Q: A proline, its side chain looped back onto its own backbone, stands at the start of a helix in our target, an ABM domain-containing protein from Rhodobacterales. The binder is a nanobody, numbered sequentially along its chain.

Target: MSVLERVRFKTIPGTNEAAFLKAAEATSIWAKQQPGFMYRTLVKDGDHWEDLVYWNNEANAKAAGEAFVRAPENAELGAMIAPDTVVMSHLPQMHEAYAKGY

Starting binder: QVQLQESGGGLVQAGGSLRLSCAASGSISIDNAMGWYRQAPGKQRELLASIDSDGRTKYADSVKDRFTISRDNAKNTVYLQINSLKPEDTAVYYCNSFEIDPGRTFYQYWGQGTQVTVSS

How do they meet?

A: The binder's CDR2 loop covers that proline, Pro72, while CDR3 lies against the target between Phe68 and Val86. The structures and outcomes here are all model predictions, untested by experiment.

Q: What does Asn32His + Glu99Asp do to the binder?

A: It is predicted to impair binding greatly. Asn32 rests against target Val69, which Glu99 only grazes. A histidine ring may fit poorly there, but the mutant has no reliable pose to show it.

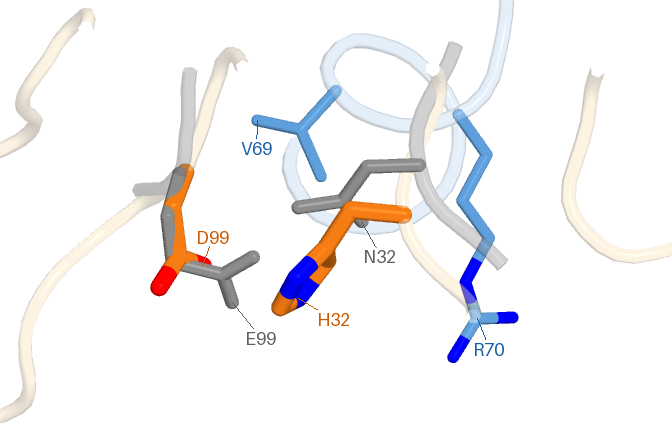
Asn32His + Glu99Asp near target Val69 and Arg70, with old side chains gray, new ones orange and target residues blue. In every panel, a dashed line is a polar contact in that particular model; the text follows the consensus of the predictions, so the two can differ.

Q: And Asp52Ser + Glu99Asp?

A: This ranks higher and becomes the best design so far. Contacts are unchanged, but neutral serine may suit target Pro72 and its acidic neighbor Glu73 better than aspartate. Asp99 is tolerated here, which points to histidine as the earlier problem.

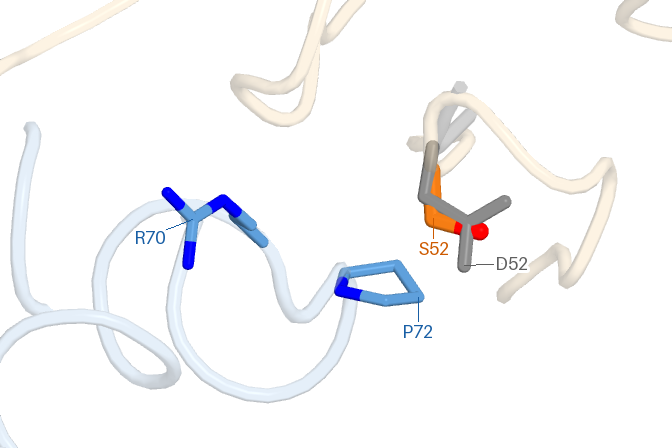
Asp52Ser beside target Arg70 and Pro72.

Q: From there, what about Ser52Thr + Phe106Met?

A: The mutant is expected to be a much weaker binder, with no dependable pose. Phe106 lies on a nonpolar target patch of Gly78, Ile81, Pro83 and Val86. Flexible methionine may cover it poorly, or branched threonine may crowd target Pro72.

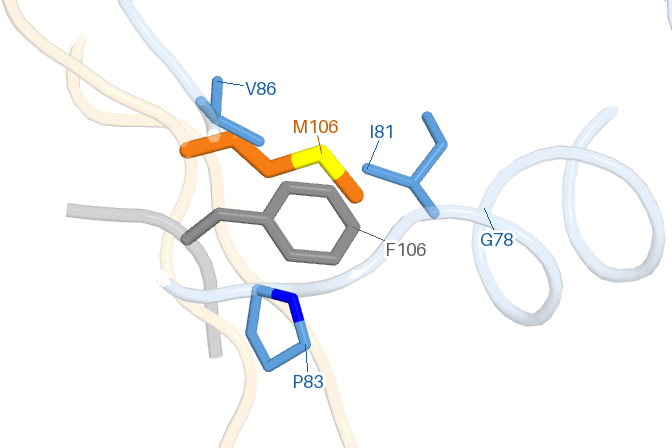
Phe106Met with target Gly78, Ile81, Pro83 and Val86.

Q: How does Ser50Phe + Phe106Pro fare?

A: It ranks far lower and cannot be placed with confidence. Phenylalanine lacks the hydroxyl that Ser50 offers the backbone of target Pro72, while proline removes the aromatic ring at 106 and constrains CDR3. Either could be responsible.

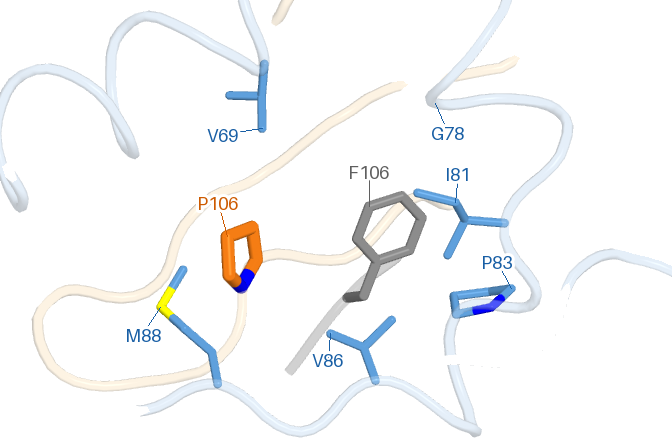
Phe106Pro with target Gly78, Ile81, Pro83 and Val86.

Q: What comes of Lys58Leu + Gln108Asn?

A: It is predicted to bind much more tightly, and both substitutions carry forward. Leu58 settles against target Pro72 and Glu73, which lysine only brushes. Asn108 keeps glutamine's hydrogen bonds to the target backbone at Gly78, Ala79 and Ile81, and binder Asn96 now reaches Ala79. The shorter amide may let the surfaces sit closer.

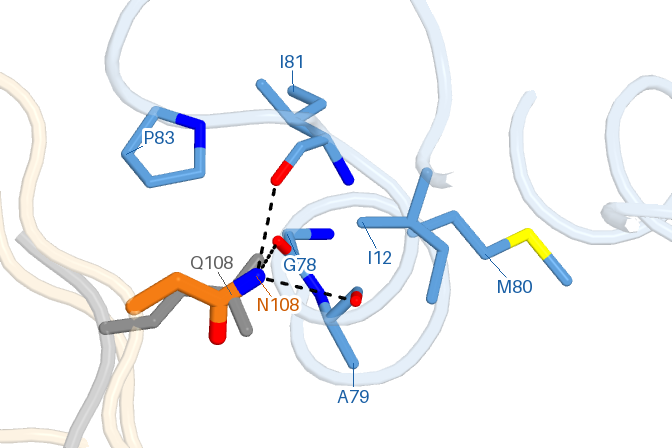
Gln108Asn among target Gly78, Ala79, Ile81 and Pro83.

Q: And Thr57Ala + Arg104Leu?

A: This is predicted to improve binding and becomes the best design so far. Leu104 gives up arginine's hydrogen bond to target His90 but stays against Met88, plausibly a better match for a nonpolar side chain. Position 57 makes no lasting contact, though it could act indirectly.

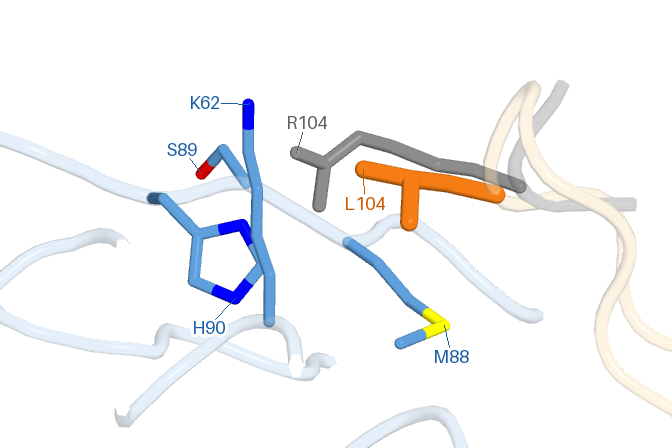
Arg104Leu near target Met88, Ser89 and His90.

Q: What about Ala33Glu + Asn96Val?

A: Predicted binding is sharply diminished, and the pose is uncertain. Ala33 lies against target Arg70 and shares a backbone hydrogen bond with Val69, perhaps leaving no room for glutamate. Valine could also disturb the contact between Asn96 and target Ala79.

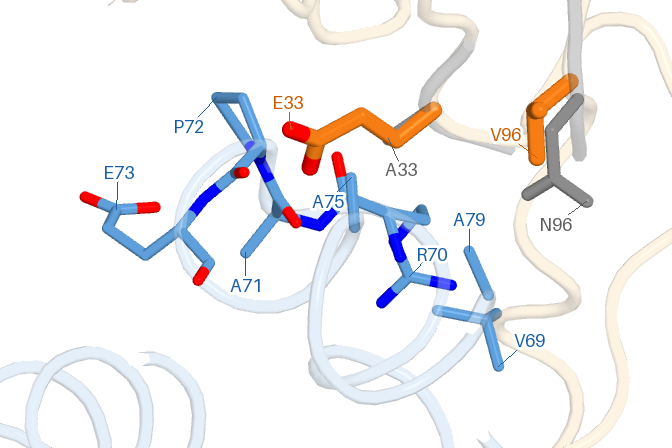
Ala33Glu + Asn96Val overlaid on the earlier pose, with target Val69, Arg70 and Ala79.

Q: How about Ser52Arg + Arg56Thr + Asn96Pro + Asn108Thr?

A: It ranks far lower, without a trustworthy pose. Threonine cannot reproduce Arg56's salt bridge to target Glu73 and may miss Asn108's hydrogen bonds. Arginine could crowd target Pro72, and proline could distort the base of CDR3. These causes cannot be separated.

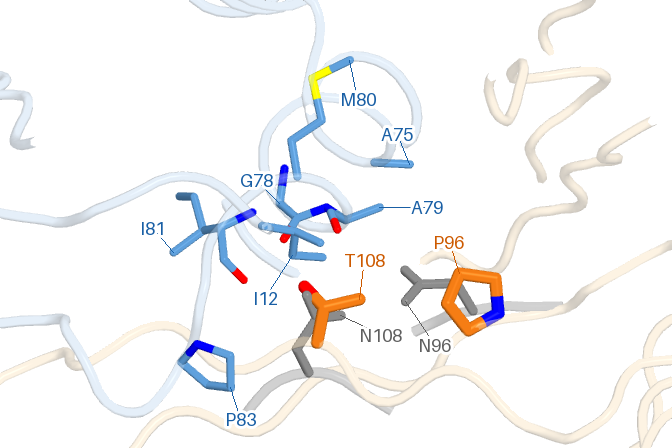
Asn96Pro + Asn108Thr overlaid on the earlier pose, with target Gly78, Ala79 and Ile81.

Q: What does Ser52Asp + Leu58Tyr + Phe98Pro + Asp99Glu do?

A: It is predicted to bind much more weakly. Phe98 spans target Phe68, Val69, Asn74 and Gly78, whereas proline reaches only Val69. Binder Ser50 also loses its hydrogen bond, although Gln44 gains one to target Asn16. The missing aromatic ring is a plausible cause among several.

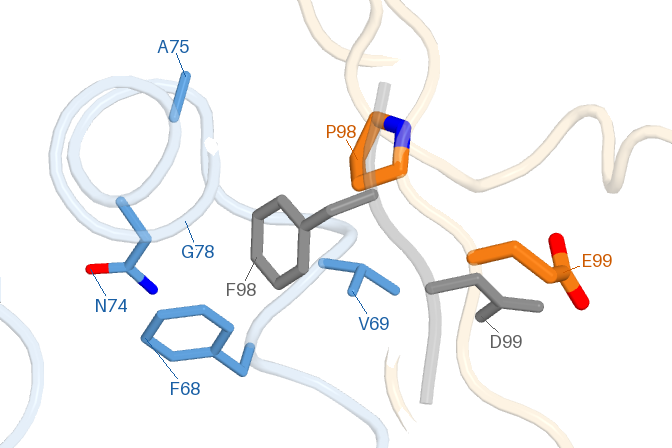
Phe98Pro + Asp99Glu with target Phe68, Val69, Asn74 and Gly78.

Q: And Ser50Ala + Tyr107Trp?

A: Predicted binding is about the same, so neither is kept. Ala50 still touches target Pro72 without serine's hydrogen bond, suggesting that bond is dispensable. Trp107 loses only a glancing contact with target Pro83.

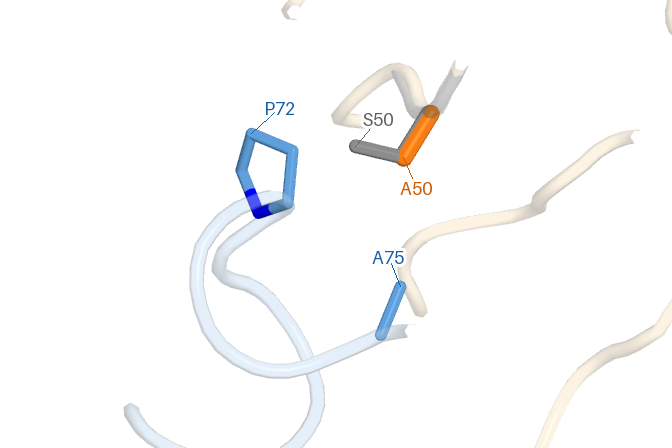
Ser50Ala beside target Pro72 and Ala75.

Q: How does Asp99Phe + Phe106Leu compare?

A: It is expected to be a far weaker binder. Leu106 keeps target Ile81 and Pro83 but loses Gly78 and Val86, and binder Tyr37, Ile100 and Asn108 also shed contacts. Position 99 still only skims target Val69, so poorer coverage at 106 seems the likelier cause.

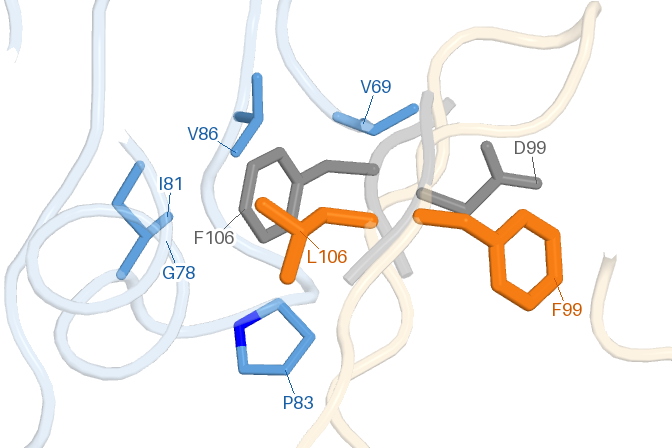
Asp99Phe + Phe106Leu with target Val69, Gly78, Ile81, Pro83 and Val86.

Q: What about Ile51Tyr + Phe98Leu + Phe106Ser + Tyr107Val?

A: This is predicted to impair binding severely, leaving no reliable pose. Ile51 and Tyr107 hardly meet the target, so suspicion falls on losing both broadly contacting phenylalanines, though neither substitution is isolated.

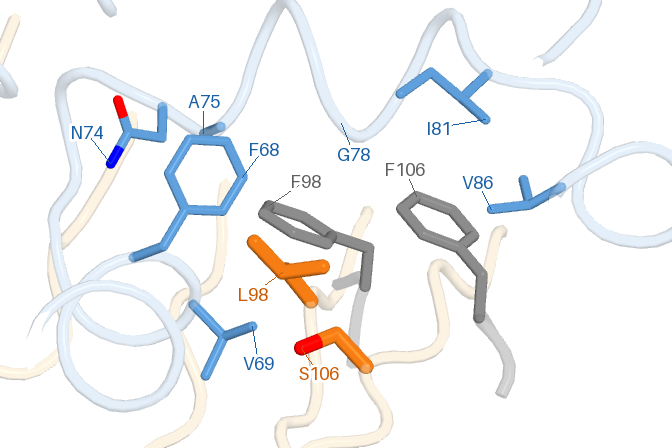
Phe98Leu + Phe106Ser overlaid on the earlier pose, with target Phe68, Val69, Gly78, Ile81 and Val86.

Q: And Ser50Asn + Asn108Gly?

A: It ranks far lower. Glycine, lacking a side chain, loses the hydrogen bonds to target Gly78, Ala79 and Ile81, which is probably costly. Asn50 may contribute: it touches target Ala75 but lacks serine's bond to Pro72, and binder Tyr37 loses its bond to Ala75.

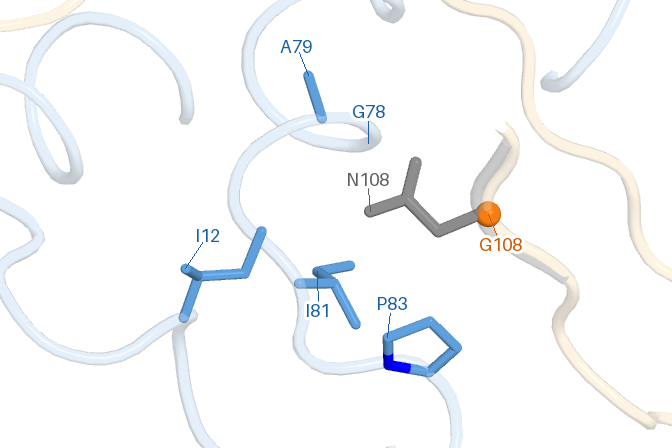
Asn108Gly with target Gly78, Ala79, Ile81 and Pro83.

Q: What happens with Ile100Phe + Asn108Trp?

A: The pair is predicted to diminish binding greatly. Phe100 adds contacts with target Gly65 and Glu66, but Trp108 hydrogen-bonds only to target Gly78, and binder Phe106 shifts from Gly78 and Ile81 toward Phe68 and Val69. The added bulk seems to disrupt the fit.

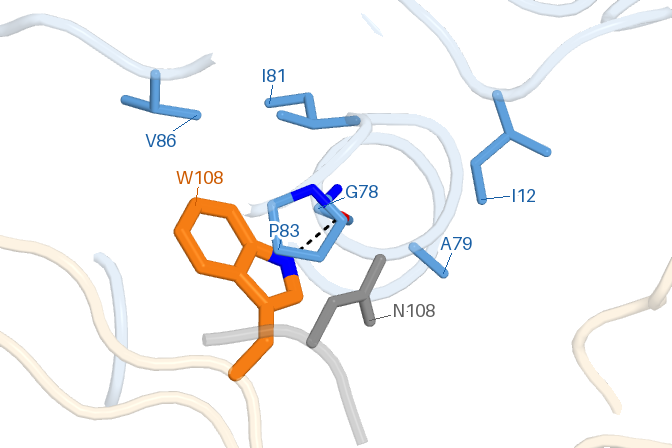
Asn108Trp with target Gly78, Ala79, Ile81 and Pro83.

Q: How about Leu58Lys + Leu104Gly?

A: It ranks about level and is not kept. Lys58 now meets target Pro72 and Glu73 as leucine does, while Gly104 and Ile100 largely let go of target Met88. This hints that Gln108Asn matters more than Lys58Leu in their shared gain, and that covering Met88 is optional.

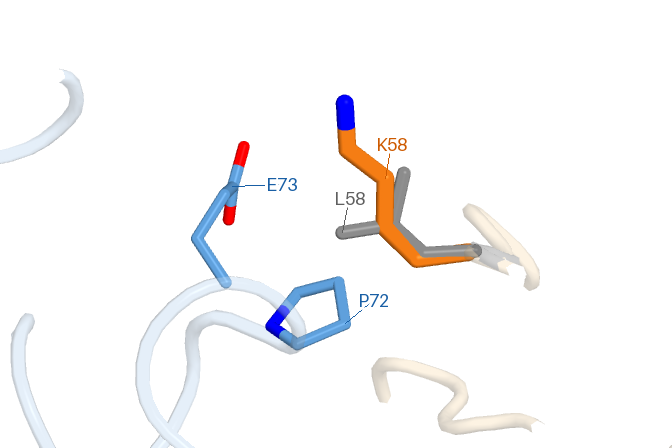
Leu58Lys beside target Pro72 and Glu73.

Q: And Ser29Asn + Gly103Asp + Thr105Lys + Phe106Tyr?

A: This is predicted to boost binding, and all four carry forward. Tyr106 preserves phenylalanine's contacts and adds a hydrogen bond to the backbone of target Gly78. The others have no steady contact, but could influence loop shape.

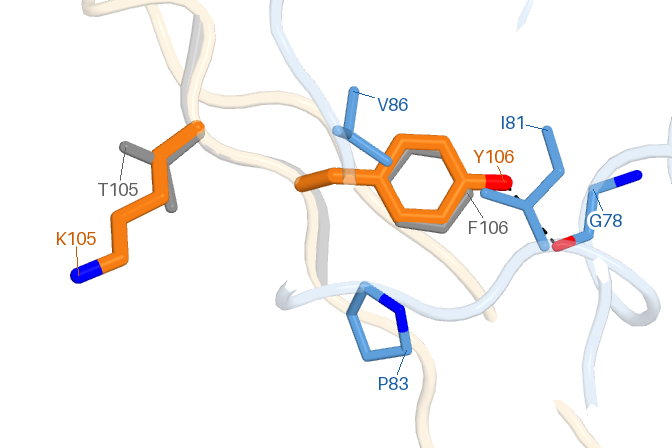
Thr105Lys + Phe106Tyr with target Gly78, Ile81, Pro83 and Val86.

Q: What does Leu104Gly + Tyr106Phe do?

A: Predicted binding is essentially unchanged, and the best design so far stands. Gly104 only grazes target Val86 and Met88, and Phe106 covers the same patch without the hydrogen bond. The ring therefore seems more important than its hydroxyl, and contacts leave the preceding gain unexplained.

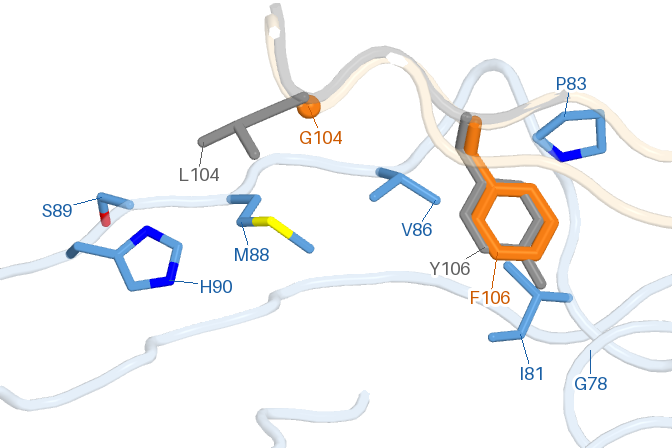
Leu104Gly + Tyr106Phe with target Gly78, Ile81, Pro83, Val86 and Met88.

Q: Which design is best overall?

A: The one carrying Ser29Asn + Asp52Ser + Thr57Ala + Lys58Leu + Glu99Asp + Gly103Asp + Arg104Leu + Thr105Lys + Phe106Tyr + Gln108Asn. It is predicted to bind far more tightly than the start, with a confidently modelled interface.

Final binder: QVQLQESGGGLVQAGGSLRLSCAASGSINIDNAMGWYRQAPGKQRELLASISSDGRALYADSVKDRFTISRDNAKNTVYLQINSLKPEDTAVYYCNSFDIDPDLKYYNYWGQGTQVTVSS

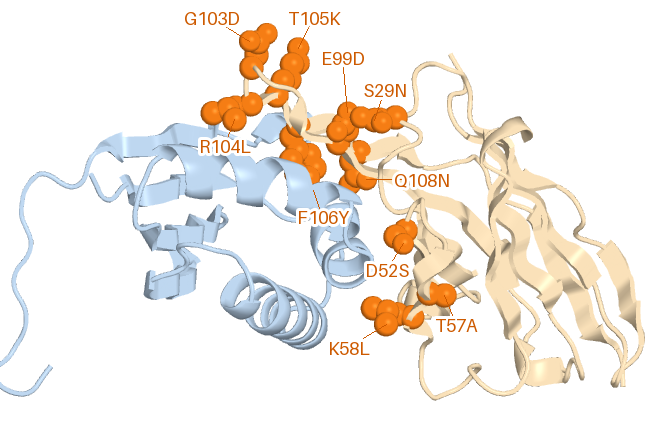
The final complex, target pale blue and binder pale orange, with side chains that differ from the start as orange spheres.

Q: So what does this target want from a binder?

A: The predictions favor aromatic rings on its nonpolar surface and an amide against its exposed backbone. That means binder Phe98 by target Phe68 and Val69, phenylalanine or tyrosine at 106 over target Ile81, Pro83 and Val86, and Asn108 bonding to target Gly78, Ala79 and Ile81.

Around target Pro72, they favor small neutral residues at binder positions 50 and 52, with Arg56 retained beside target Glu73. Position 58 accepts leucine or lysine, and 104 leucine or glycine.

Because substitutions come in groups, individual verdicts are inferences. Still, the predictions argue against extra bulk at binder positions 32, 33 and 50, losing the aromatic ring at 98 or 106, and replacing the amide at 108.